Biochemist: The target is a DUF3467 domain-containing protein from Chitinivorax, possibly just one domain of it, and the design is a 91-residue minibinder.

Target sequence: MEPKSKSNPAGTFETDRRERRYANHLQVGYNHAEFLLDFGQLYEDSTGPLIHTRLVTGPEQLKAMTQLMQRCVEEYEDKYGLIDSPLEH

Starting binder: SVKIPVVVDVDLRLVKKGKLIFVNLVLFIRDKNTGKPLSGDEPSLVIPEFVPRTFSREKILNIVEYTVKDNVKDIYGTDDVEIKIKIEEEN

Predicted starting complex, target first:
Amino acid sequence: MEPKSKSNPAGTFETDRRERRYANHLQVGYNHAEFLLDFGQLYEDSTGPLIHTRLVTGPEQLKAMTQLMQRCVEEYEDKYGLIDSPLEH
Amino acid sequence: SVKIPVVVDVDLRLVKKGKLIFVNLVLFIRDKNTGKPLSGDEPSLVIPEFVPRTFSREKILNIVEYTVKDNVKDIYGTDDVEIKIKIEEEN
Repeated sequence: MEPKSKSNPAGTFETDRRERRYANHLQVGYNHAEFLLDFGQLYEDSTGPLIHTRLVTGPEQLKAMTQLMQRCVEEYEDKYGLIDSPLEH
Repeated sequence: SVKIPVVVDVDLRLVKKGKLIFVNLVLFIRDKNTGKPLSGDEPSLVIPEFVPRTFSREKILNIVEYTVKDNVKDIYGTDDVEIKIKIEEEN
């Protein structure tokens, strides 16, 4: 058994920023090496997107995250009915 | 810091999708002085997004220019950016 500095609260400063932020807009940037996820808000009367969260991730990690999100959407639709998509009609 | 002046060639594709417009940017960034690509023959960055169907072309172009400049500054650390846009629209 390793004595862990896990009892060390050094990481707790970062966890104090656990407030959720609302996002309805995503810009995805990518190249060969990485994906950039820019989350924010955009409305019809906005002059442009108001980006509040910028993340970088790798291709393998993004693929796993996308599959997880798609699974959640499918399970939601199975239980509560189809979600209207703005991309159709 | 040393800032390399760049030219960004943007292939902009617009596709109407229901209540939204699909906006796809493909950026090819090159050194302005030599004309040589910074990332070889591959796109430097591809940026898809969806915007409301009601956005005008002028509004979309303003968003595109801001988006390109913001990403070039973030990735390459330069504000010295000349943008050239080639637009493809699909019905």

Where does it sit?

Structural biologist: Along the target's strand from H25 to N31, reaching its strand residue R54 and its loops at L42 to P49 and P86 to L87. All structures here are predicted, and each effect comes from comparing computed interface scores, with nothing measured.

Biochemist: The starting design is the current lead. What does the replacement V46M do to it?

Structural biologist: It ranks worse. In the binder's third strand, valine and methionine both pack against target Y30 and share a backbone hydrogen bond with it, and binder T54 even gains contacts with target E44. The contacts don't explain the decline, though branched valine generally suits strands better.

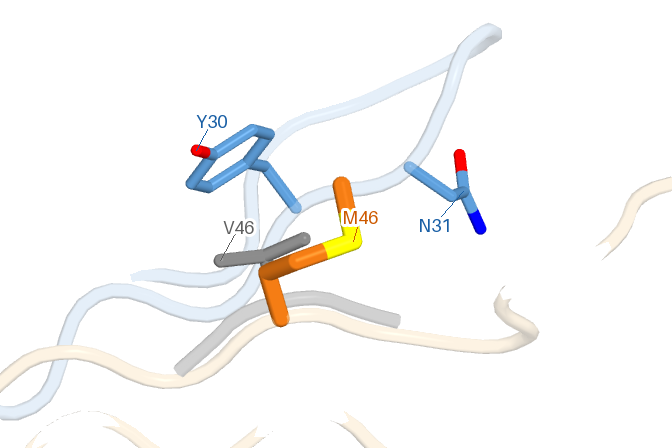
V46M beside target Y30 and N31, with the old side chain gray, the new one orange and target residues blue. In every panel, a dashed line is a polar contact in that particular model; the text goes by what most predictions agree on, which may be fewer bonds.

Biochemist: And its neighbor, with L45V?

Structural biologist: That candidate is predicted to bind more weakly. Valine still meets target G29 and Y30, but glycine has no side chain, so the longer leucine may better fill the space over it.

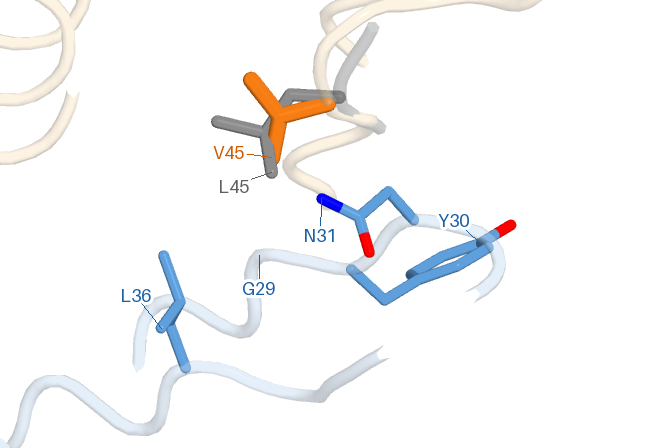
L45V with target G29, Y30, N31 and L36.

Biochemist: What about D70L, in the binder's first helix?

Structural biologist: It is far inferior by the score. Aspartate forms a salt bridge with target R54, and with leucine there is no reliable docking arrangement. Losing the arginine's charge partner is the likely cause.

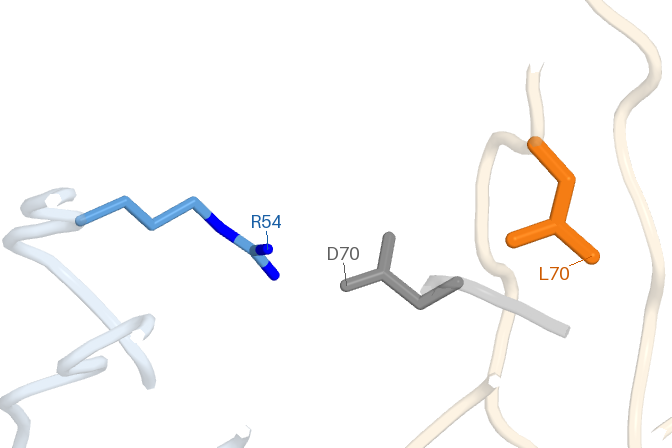
D70L laid onto the earlier design's pose, with target R54.

Biochemist: How does I63N fare, in the same helix?

Structural biologist: It ranks worse. Isoleucine rests on target G48 and P49, while asparagine keeps only the proline. Around it, binder P52 loses target L42 and E44, and binder K59 stops packing on target T47, although binder T54, K59 and Y66 find new contacts. A nonpolar side chain probably seats better on this glycine and proline surface.

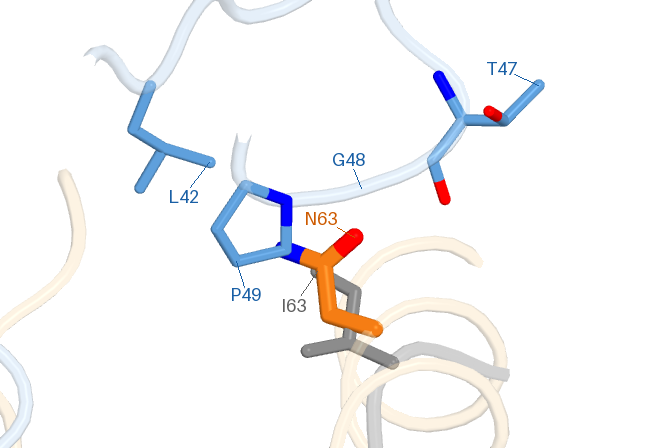
I63N with target L42, T47, G48 and P49.

Biochemist: One helical turn earlier, what happens with K59N?

Structural biologist: Predicted binding is much weaker. Lysine hydrogen-bonds to the backbone of target E44 and S46 and lies against T47 in that loop. Asparagine only grazes target E44, and binder I63 loses target G48. The shorter side chain apparently cannot reach the loop's backbone.

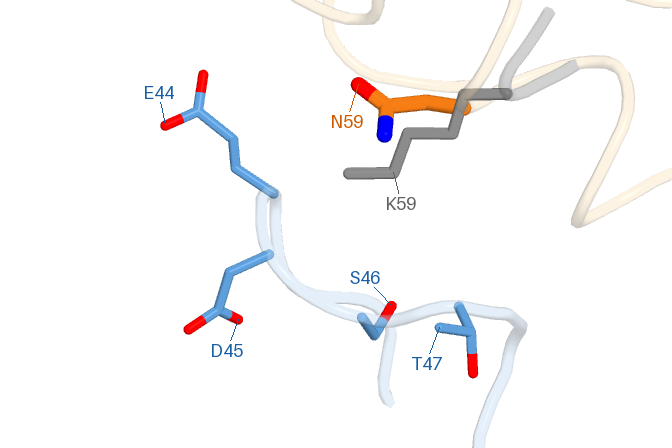
K59N with the target loop from E44 to T47.

Biochemist: Back in the third strand, what about F50Y?

Structural biologist: By the score, it is inferior. Binder F50 packs against target L87, and its backbone hydrogen-bonds to target H25. Tyrosine loses both interactions and instead lies against target H25, Q27 and P49. Its hydroxyl may be poorly suited to the nonpolar spot by the leucine.

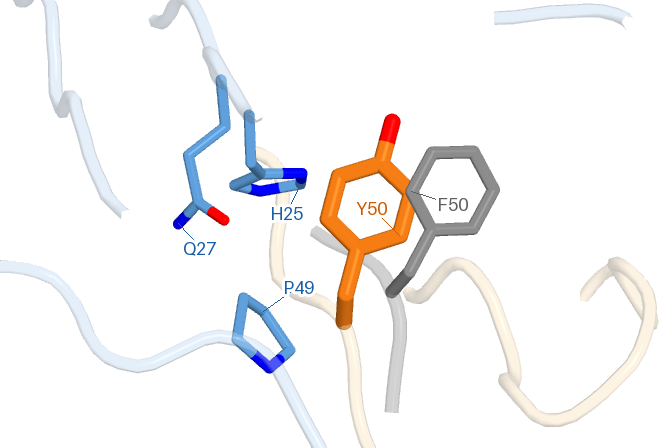
F50Y with target H25, Q27 and P49, the old binder laid onto the new pose.

Biochemist: And F50G?

Structural biologist: That ranks far worse, and the binder can no longer be placed with confidence. Glycine offers nothing to cover target L87, and its flexibility may loosen the backbone that bonded to target H25.

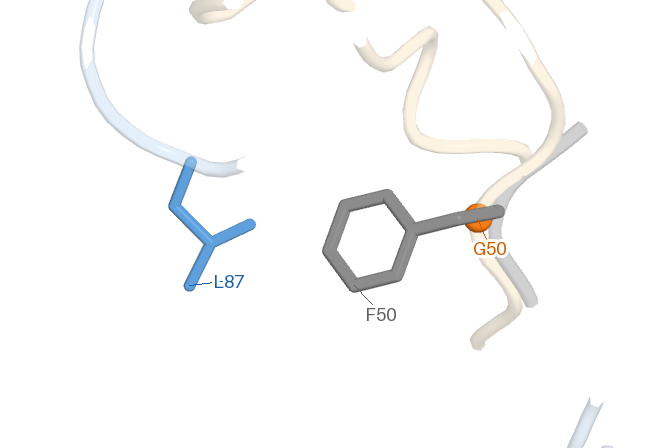
F50G with target L87.

Biochemist: What does F50M give?

Structural biologist: A candidate predicted to bind more weakly. Methionine keeps the packing on target L87 but loses the backbone bond to target H25. Nonpolar bulk seems to do only part of the phenylalanine's job.

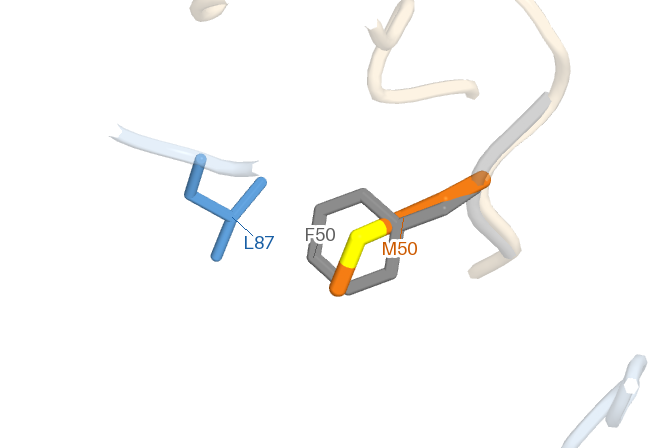
F50M with target L87.

Biochemist: How about S44Q in that strand?

Structural biologist: It ranks about level, so the current lead stands. Serine only brushes target N31, and glutamine brushes target Y30 as well. Binder D41 gains a hydrogen bond and packing with target H32, without evident benefit. This position looks peripheral.

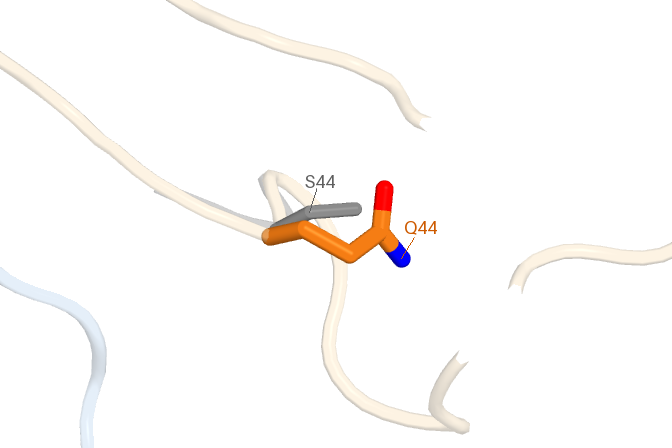
S44Q, with no target residue close enough to be drawn.

Biochemist: What is the result of E49F?

Structural biologist: It is predicted to bind more tightly and becomes the current lead. In the third strand, glutamate hydrogen-bonds to target H25 and Q27 and packs against both. Phenylalanine gives up those bonds but keeps the packing. I infer that a broad ring covers these flat polar groups well, without the cost of stripping water from a charge.

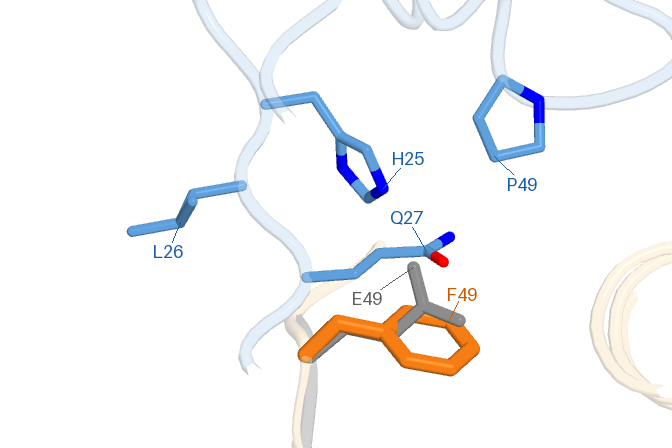
E49F with target H25, L26, Q27 and P49.

Biochemist: With that carried forward, what does K59R do?

Structural biologist: It ranks worse than the current lead. Arginine makes the same hydrogen bonds as lysine, to the backbone of target E44 and S46, so the contacts leave this unexplained. Its broader tip might fit the loop less comfortably.

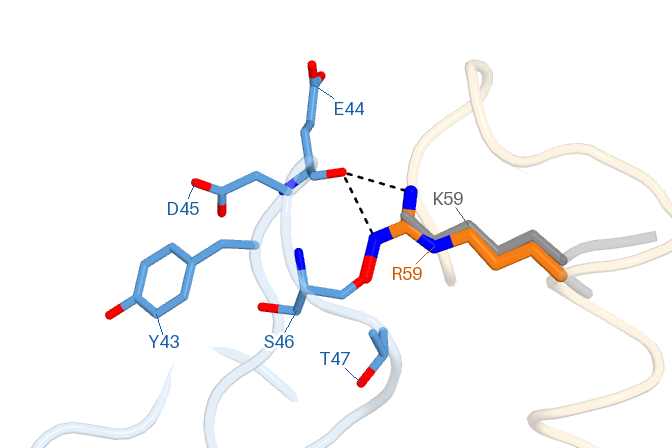
K59R with the target loop from Y43 to T47.

Biochemist: And F50T?

Structural biologist: That one is far inferior by the score. Threonine loses the backbone bond to target H25 and the packing on target L87, only skimming target H25 and L42. Binder F22 also takes over from binder L20 against that L87. Threonine is probably too small and polar to stand in for the ring.

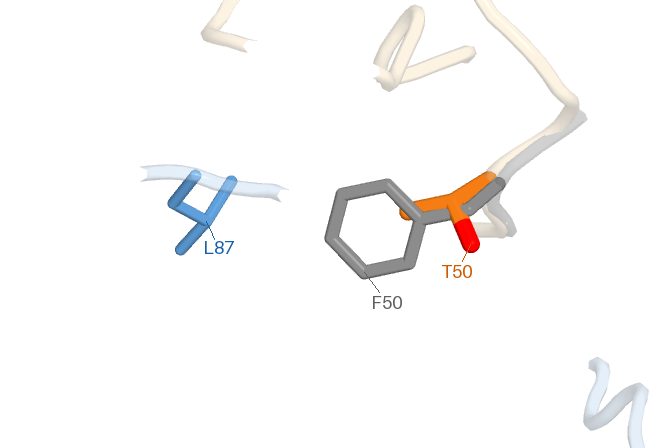
F50T with target L87.

Biochemist: What about F49Q?

Structural biologist: The prediction is weaker binding. Glutamine packs on target H25 and Q27 and restores hydrogen bonds to both, yet still trails phenylalanine. Since it is neutral, removing glutamate's charge is unlikely to be the ring's whole advantage.

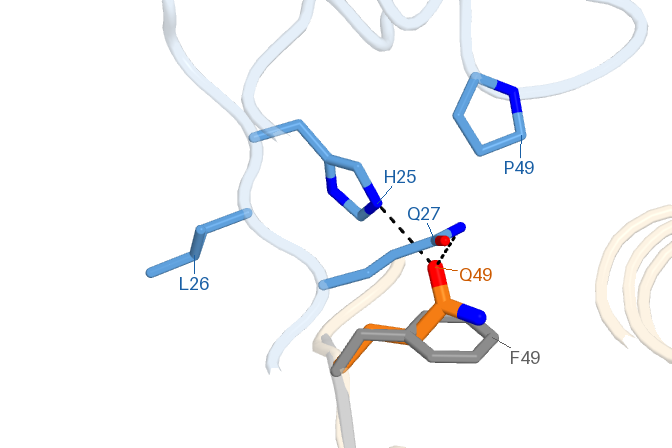
F49Q with target H25, L26, Q27 and P49.

Biochemist: Next door in the strand, how does P48E do?

Structural biologist: It is superior by the score, so the current lead now carries E49F+P48E. Glutamate keeps proline's backbone hydrogen bond with target V28 but loses its packing on target V28 and Y30, and binder I47 loses target G29. Those losses don't account for a gain. Proline restricts the backbone and lacks an amide hydrogen, so removing it may let the strands pair more naturally; nothing shows that glutamate itself is needed.

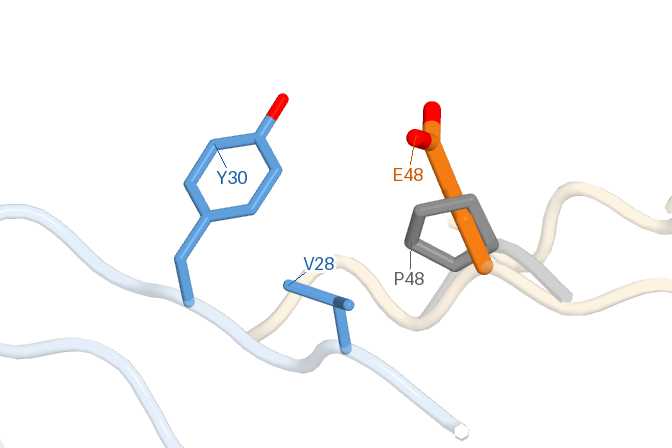
P48E with target V28 and Y30.

Biochemist: On that background, what does F49V do?

Structural biologist: It ranks worse. Phenylalanine spans target H25 and Q27, whereas valine reaches only Q27, and binder F50 loses its backbone bond to target H25. Being nonpolar seems insufficient without the ring's breadth.

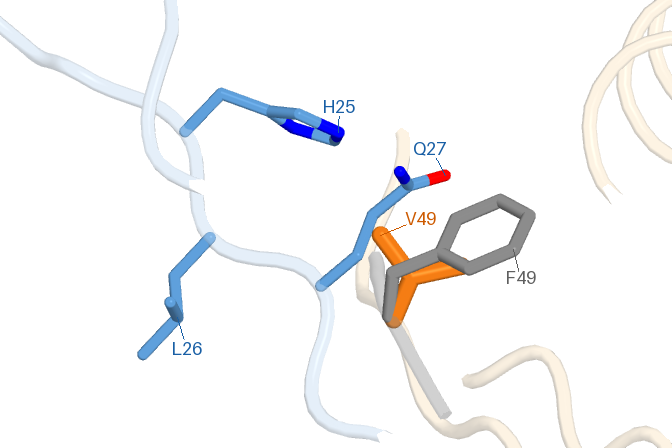
F49V with target H25, L26 and Q27.

Biochemist: And L45A?

Structural biologist: This candidate is predicted to bind more weakly. Leucine covers target G29 and Y30, while alanine hardly reaches the tyrosine. Together with valine's result, that suggests length matters here.

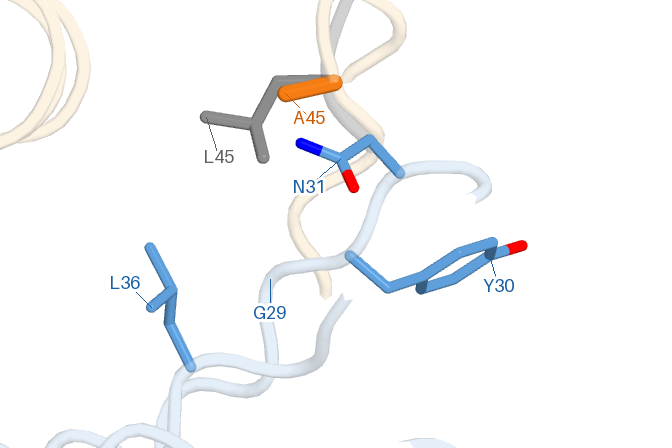
L45A with target G29, Y30, N31 and L36.

Biochemist: Which design comes out best overall?

Structural biologist: The one with E49F+P48E. It ranks far better than the start, and its interface is predicted with confidence.

Final binder: SVKIPVVVDVDLRLVKKGKLIFVNLVLFIRDKNTGKPLSGDEPSLVIEFFVPRTFSREKILNIVEYTVKDNVKDIYGTDDVEIKIKIEEEN

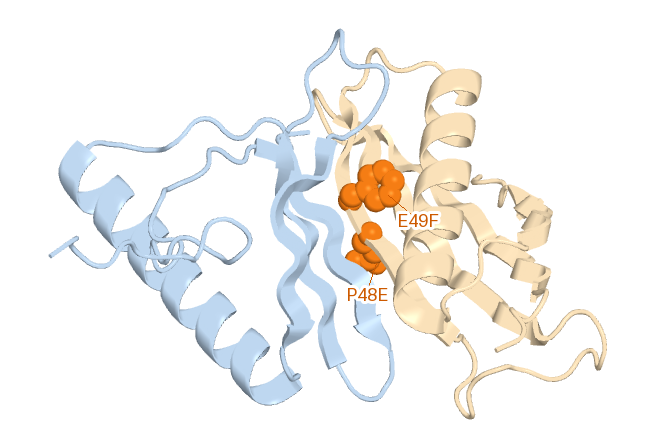
The final complex, with the target pale blue, the binder pale orange and the changed side chains, E48 and F49, as orange spheres.

Biochemist: So what does this target want from a binder?

Structural biologist: The predictions favor a strand paired with the target's, through backbone bonds from binder V46 to target Y30 and from binder E48 to target V28. Along it they favor leucine at 45 over target G29, phenylalanine at 49 across target H25 and Q27, and phenylalanine at 50 against target L87. From the helix, they favor lysine at 59 reaching the target loop's backbone, nonpolar isoleucine at 63 on target G48 and P49, and aspartate at 70 opposite target R54. Binder K19, L20, V51, P52 and F55 also contact the target's loops, but their preferences are untested.

The largest predicted penalties come from small residues at binder position 50, shortening K59 and removing D70's salt bridge, so avoid those first. The predictions also disfavor proline at 48, methionine at 46, arginine at 59 and shorter side chains at 45, and at 49 they prefer aromatic coverage to extra hydrogen bonds.